# Tuning a minibinder against the phosphatase YihX

Our target is YihX, an alpha-D-glucose 1-phosphate phosphatase from Alphaproteobacteria. The site we are looking at is mostly helical and mixes hydrophobic side chains with charged ones.

Here is the target: MMRDAVIFDMGNVLIDWNPQAVYQPHFANKQEQLMFFAGLFPRMHHTAHDARGSFTDALAPLKCQEPEMVHLIEVFEHRWHEFVRGPLTETVEVLHELVDAGVPLYGLTNWPHQTWPPRPPADAPQAYDFLGHFADIVVSGQVQMHKPNDDIYDHALKQFGLLPEQAVFVDDLSENIATADRLGLHGIRFTNAKALRDELEGLGLLQSR

And here is our starting binder, 64 residues long: MSVEEQIKEIEKAIKEAQRKIVELEKNGGDPEELAKAIKELKKLLREYIRLLEENGVDYEIVYV

In silico complex, binder last:
């Protein structure tokens, strides 16, 4: 009956992840940009995620296959940290309300092991200190499983010591929510912090304002 | 077939082509088969872009 804990996604829930902002200057038009983000970018992302070693080692064969696009591959390889644009402060405020309410927090993120955790900028070294409030975080690249496959949800629940019915699961991607719902978690499809707060209020995890 | 249905059909085909490319790269597939799959994806993406632009539809690249 009562949901006991919240499992948070990271990218575009708590952390602004935006590779498009970094890549946009490399393209003359929208067509080239779409071709890249539907073509080469996913190839790089899957290759890097599956790799046990560095991005450099993992992406070397792709550079050989795509010699005219090496400069785009090198952006992923060397500038991945720039895809991470800072905390989404309004969502972090909701996270802090949950902490104050005594709600246990867990993370479940699709993220390469090579770049987890996010690196704070020199002028804001505390930008990601909110991650310290999580009791535990499952990172897809560290366990070599990824959302929306069932296995990472089952793995995370076992690692966190939660039954599915105890967990609220917050994620911005509808496919990830669909799996969570099917497995018995209470999915909240994230759109913005106000909507998230209202949903958490309705579940009794936050007090009315 | 409506424009909305055409867009959904092409999106499905794009996702299938993307999965095929991932499988070929992961499993060490034939380089010529990989090149053909990439060419087919590019063709689908050009058709997709044409439909979106002709109808003023934005797209979202969802990726995880």
């Amino acid at each position: 009956m009562m949901r006991d804990a919240v499992i948070f996604d990271m990218g575009n829930v708590l952390i602004d992840w935006n590779p498009q902002a970094v890549y946009q200057p490399h393209f003359a038009n929208k067509q080239e940009q779409l071709m890249f983000f539907a073509g080469l970018f996913p190839r790089m992302h899957h290759t890097a995620h599956d790799a046990r070693g560095s991005f450099t080692d993992a992406l070397a064969p792709l550079k050989c296959q795509e010699p005219e696009m090496v400069h785009l591959i090198e952006v992923f390889e060397h500038r991945w940290h720039e895809f991470v644009r800072g905390p989404l402060t309004e969502t972090v405020e909701v996270l802090h309300e949950l902490v104050d309410a005594g709600v246990p927090l867990y993370g479940l993120t699709n993220w390469p092991h090579q770049t987890w955790p996010p690196r704070p900028p020199a002028d804001a070294p505390q930008a990601y200190d909110f991650l310290g409030h999580f009791a535990d975080i499952v990172v897809s690249g560290q366990v070599q499983m990824h959302k929306p496959n069932d296995d990472i949800y089952d793995h995370a629940l076992k690692q966190f010591g939660l039954l599915p019915e105890q967990a609220v699961f917050v994620d911005d991607l509808s496919e990830n929510i669909a799996t969570a719902d099917r497995l018995g978690l209470h999915g909240i499809r994230f759109t913005n912090a106000k909507a998230l707060r209202d949903e958490l209020e309705g579940l009794g995890l936050l007090q009315s304002r | 077939m409506s424009v909305e249905e055409q867009i959904k059909e092409i999106e499905k085909a794009i996702k299938e082509a993307q999965r095929k490319i991932v499988e070929l790269e992961k499993n060490g597939g034939d380089p010529e088969e990989l090149a053909k799959a990439i060419k087919e994806l590019k063709k689908l993406l050009r058709e997709y872009i044409r439909l979106l632009e002709e109808n003023g539809v934005d797209y979202e690249i969802v990726y995880v």

The binder meets the site with two helices and a C-terminal loop. Every structure and every effect on binding you will hear about is computed, not measured. Each mutant is built from, and compared with, the best design so far.

## 1. K26->N and L45->V

If we make K26->N and L45->V, binding is likely to be much poorer. In the binder's second helix, L45 rests against the target's M35 and A38, while K26, in the first helix, only grazes target D50. Valine may be too short to fill leucine's place, but the mutant has no reliable pose to check. We keep the starting design.

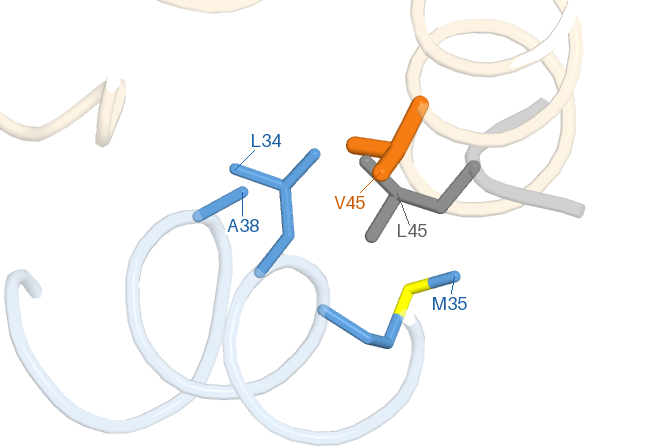
Here is L45->V beside target L34, M35 and A38, with the old side chain gray, the new one orange and the target's residues blue. Dashes in these pictures mark polar contacts in a single prediction; the description keeps to bonds found in a majority of the models.

## 2. Y63->L and V64->D

The computed binding call for Y63->L with V64->D is a loss. At the end of the binder's loop, Y63 lies against target F41 and P42, whereas leucine meets P19 and F37 instead. Position 64 makes only glancing contact either way. Perhaps that patch prefers a broad ring, so the starting design stays.

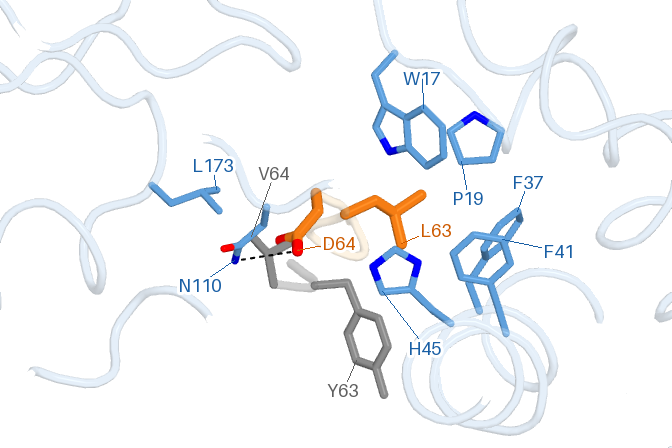
We see Y63->L and V64->D among target residues including P19, F37, F41 and H45.

## 3. V22->Y and E25->L

My prediction is that V22->Y with E25->L greatly weakens binding. Both sit in the first helix, where V22 touches target H46 and E25 forms a salt bridge with target R43. Leucine cannot pair with that charge, and tyrosine may crowd the histidine. With no trustworthy pose, either could be responsible, and we drop both.

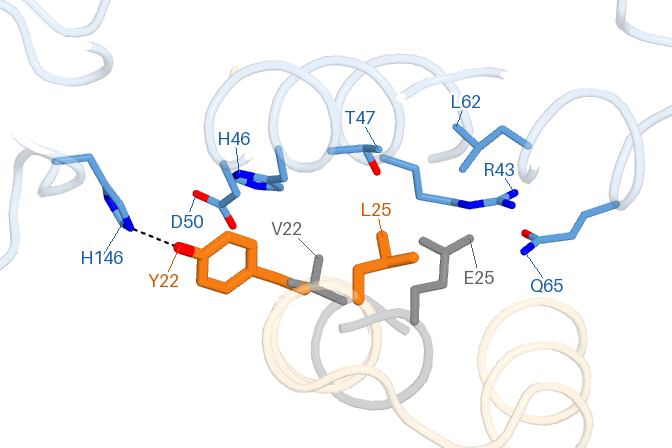
This shows V22->Y and E25->L near target R43, H46 and D50.

## 4. L34->K and Y48->D

Together, L34->K and Y48->D in the binder's second helix are predicted to disfavor binding strongly. The lysine hydrogen-bonds to target Q65 but brings a positive charge near target R43. Aspartate gives up the contact Y48 makes with the target's own L34. A new hydrogen bond from binder Y63 to target Q20 apparently cannot compensate, and neither mutation is kept.

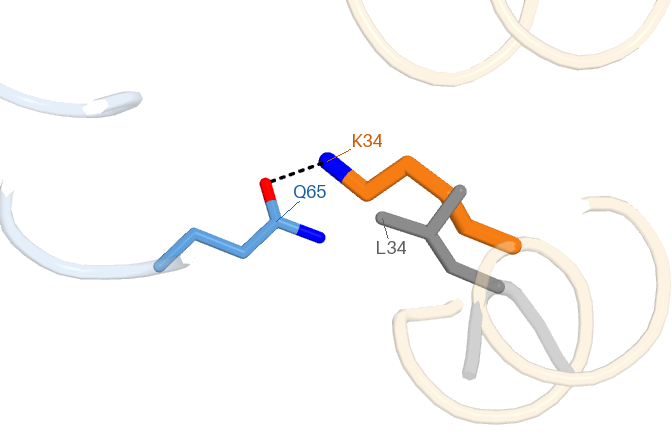
Here is the binder's L34->K beside target Q65.

## 5. Y48->H and I61->V

Following Y48->H and I61->V, the modelled complex shows severely impaired binding. Both original residues touch target L34, and I61, in the loop, also reaches F37. Neither smaller replacement holds a steady contact. Binder I49 and Y63 also lose target L34 and F41, respectively, suggesting that these hydrophobic contacts support one another. We stay with the starting design.

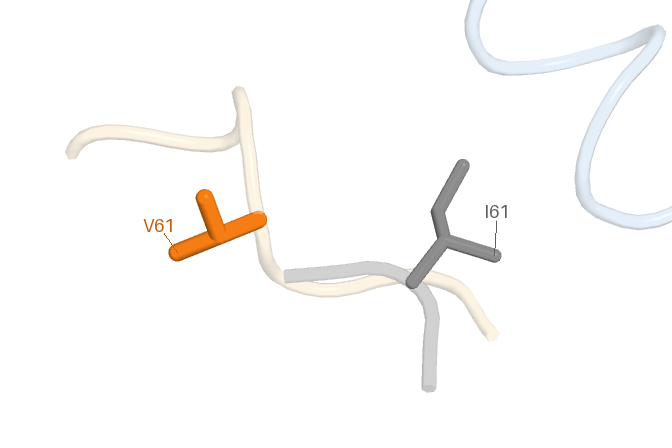
This shows I61->V with the old binder overlaid on the new pose, and no target residue near enough to draw.

## 6. I38->L and I61->D

If we make I38->L and I61->D, binding is likely to be poorer. In the second helix, leucine settles against target R43, which isoleucine only brushes. But aspartate at 61 loses target L34 and F37, the binder shifts, and its Y63 leaves target F41. A charge probably suits that greasy surface badly, and we discard the pair.

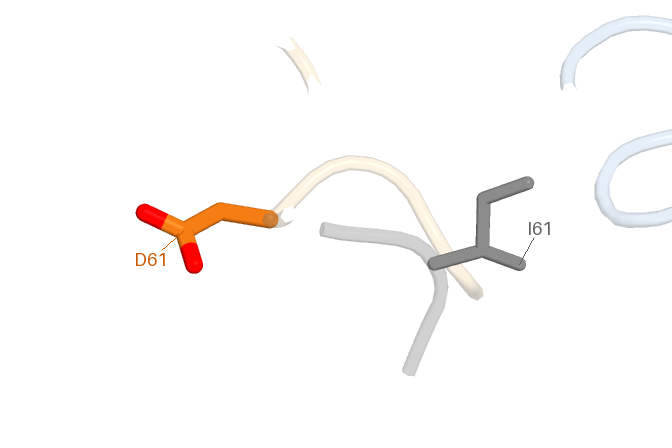
Here is I61->D, with the old binder superimposed on the new pose and no target residue within drawing range.

## 7. R19->Y and E25->D

The computed binding call for R19->Y with E25->D is a gain. In the first helix, the shorter aspartate keeps the salt bridge to target R43, though it no longer lies against that side chain. Position 19 has no lasting target contact before or after. The backbone of binder V64 gains a hydrogen bond to target H46, which may help, but the local contacts do not explain the gain. This becomes the best design so far.

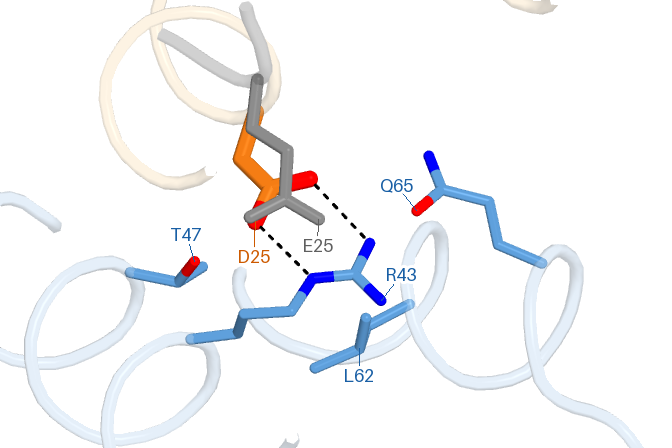
We see E25->D with target R43, T47, L62 and Q65.

## 8. K26->N and Y59->F

I expect K26->N with Y59->F to weaken binding sharply. Binder K26 now has a salt bridge to target D50, which asparagine reduces to a hydrogen bond. In the loop, phenylalanine keeps tyrosine's contacts with target K30 and L34. Binder Y63 picks up target W17, but V64 loses its bond to target H46. The missing charge is a plausible cause, although the missing hydroxyl could matter too. Neither mutation stays.

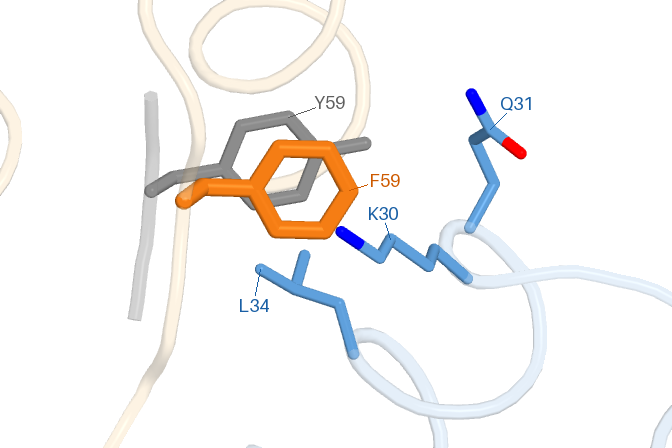
This is Y59->F beside target K30, Q31 and L34.

## 9. K26->R and K42->L

K26->R and K42->L, both within the binding region, are predicted to favor binding. Arginine keeps the salt bridge to target D50, lies against both D50 and H146, and hydrogen-bonds to that histidine. In the second helix, leucine has less contact with target M35 than lysine does, while binder Q18 gains target P42. Arginine's broad, charged tip seems the likelier contributor, though we have not isolated it. This is now the best design so far.

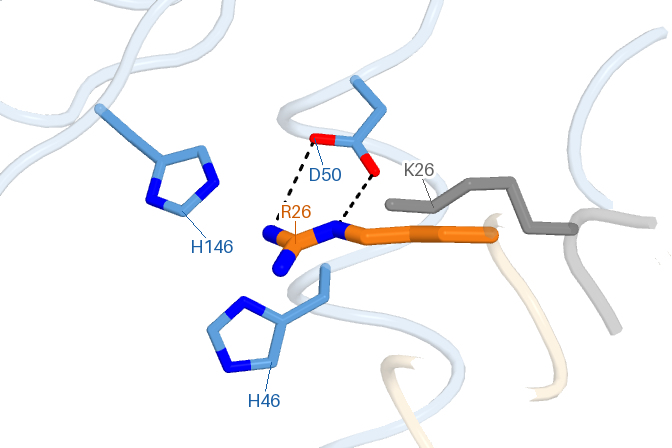
Here is K26->R with target H46, D50 and H146.

## 10. R26->N and E60->R

Following R26->N and E60->R, the complex shows greatly impaired binding in the prediction. No dependable pose emerges. Asparagine lacks the charge and reach that arginine offers target D50 and H146. The loop's E60 only skims target L34, but reversing its charge could also play a part. We keep the mutant from step 9.

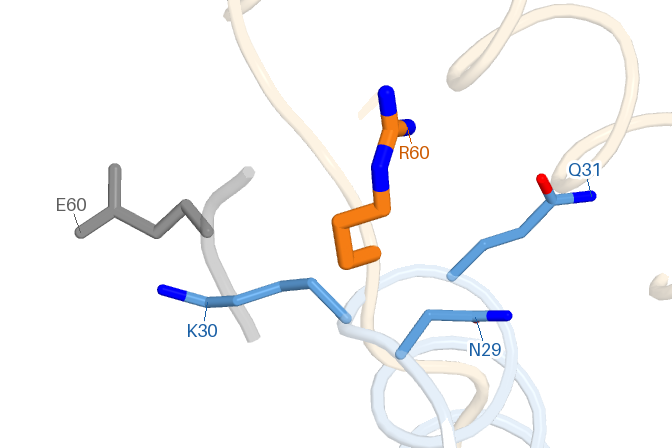
We see E60->R overlaid on the earlier pose, near target N29, K30 and Q31.

## 11. L34->Q and Y59->T

If we make L34->Q and Y59->T, binding is likely to be far poorer. The binder's L34 has only slight contact with target R43, while Y59 spreads across target K30, Q31 and L34. Threonine probably cannot cover that surface, though the pose is too uncertain to tell. Both mutations are set aside.

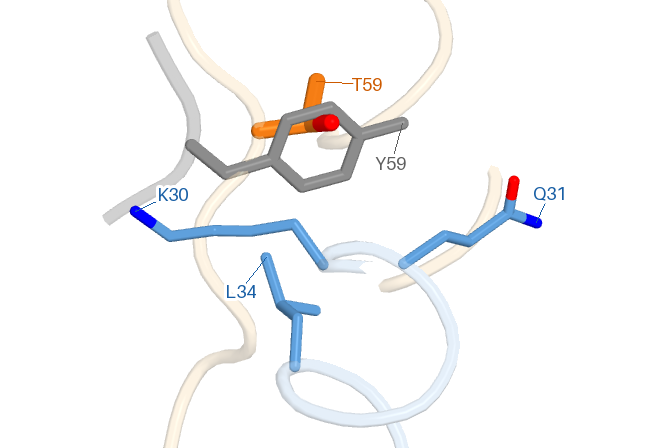
This shows Y59->T superimposed on the earlier pose, with target K30, Q31 and L34.

## 12. S2->T and I38->K

The computed binding call for S2->T with I38->K is a gain. Position 2, near the binder's N-terminus, makes no steady target contact in either form. At 38, isoleucine only grazes target R43, whereas lysine forms a salt bridge with target E66. That attraction seems to outweigh having R43's like charge nearby. We carry both mutations forward as the best design so far.

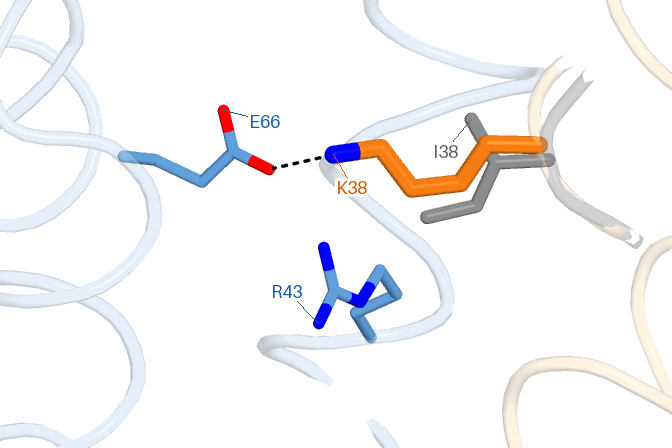
Here is I38->K with target R43 and E66.

## 13. L45->Y and I61->F

My prediction is that L45->Y with I61->F greatly weakens binding. Binder L45 sits against target M35 and A38, and I61 now nestles among target Q20, Q33, L34 and F37. Rings may be too bulky for these places, but we get no credible pose to confirm it. We keep leucine and isoleucine.

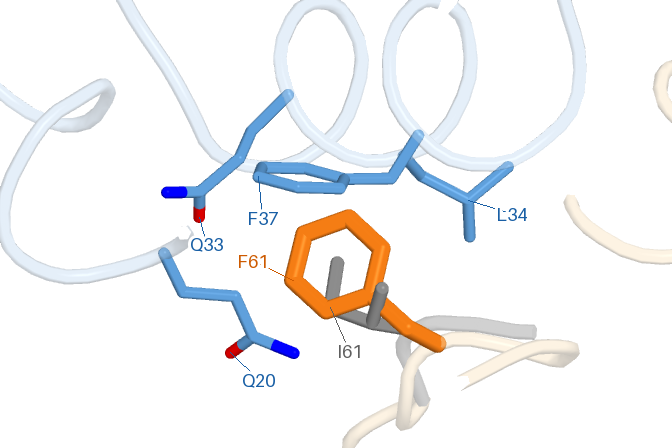
We see I61->F placed on the earlier pose, among target Q20, Q33, L34 and F37.

## 14. V22->L and K38->W

V22->L and K38->W, one in each helix, are predicted to disfavor binding heavily. Leucine adds target R43 to valine's contacts with P42 and H46. Tryptophan lies against target G39, L40 and R43 but gives up the E66 salt bridge. Binder L42 and I49 gain target M35, while Q18 loses packing against target A38 and P42, and Y59 leaves target L34. The added bulk seems to disturb the wider fit, and we keep neither mutation.

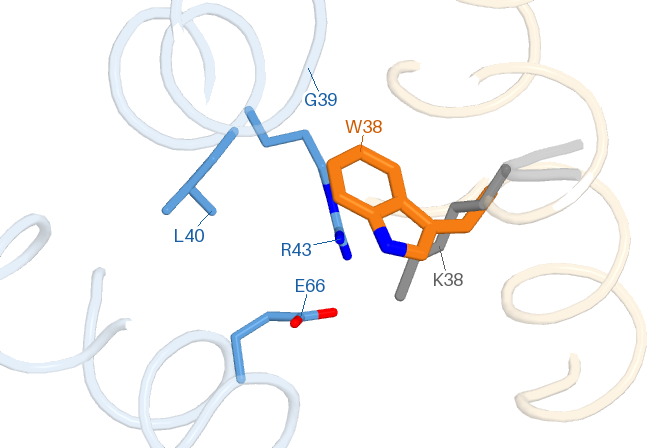
This is K38->W with target G39, L40, R43 and E66.

## 15. R26->Q and Y59->R

Following R26->Q and Y59->R, the modelled complex shows much weaker binding. Glutamine cannot form a salt bridge with target D50, and arginine at 59 would replace a ring with a positive charge beside target K30. Without a reliable pose, both explanations remain inferences. The pair is dropped.

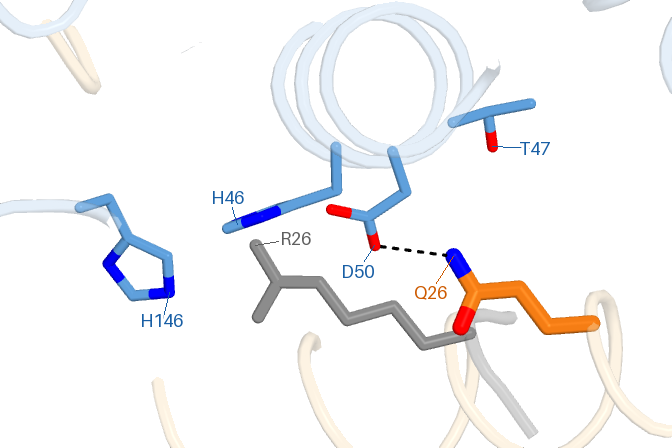
Here is R26->Q overlaid on the earlier pose, near target H46, D50 and H146.

## What this target wants

The overall best is mutant 12, carrying S2->T, R19->Y, E25->D, K26->R, I38->K and K42->L. Its modelled interface is confident, and its predicted binding is far better than the starting design's.

Here is its sequence: MTVEEQIKEIEKAIKEAQYKIVELDRNGGDPEELAKAKKELLKLLREYIRLLEENGVDYEIVYV

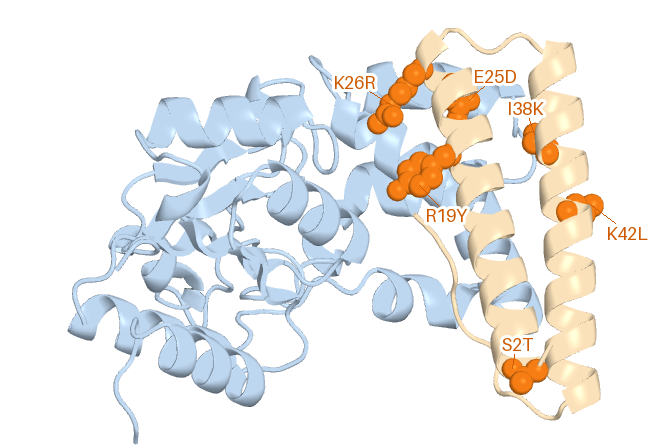
This is the whole final complex, with the target pale blue, the binder pale orange and the mutated side chains as orange spheres.

The predictions favor matched charges along the binder's helices: an acid at 25 for target R43, arginine at 26 for D50 and H146, and lysine at 38 for E66. Nearby, binder Q18 hydrogen-bonds to the backbone of target A38, I21 and L34 meet target R43, and a compact V22 fits against target P42 and H46.

They also favor a well-fitted hydrophobic surface. That means mid-sized aliphatic side chains at binder 45, 49 and 61, and tyrosines at 48, 59 and 63, together covering target L34, M35, F37, A38 and F41.

What they disfavor is a neutral amide at 26, extra bulk at 22, and shrinking, enlarging or adding charge to those hydrophobic contacts. Remember that every mutant changes two residues at once, so the preference at any single position remains an inference.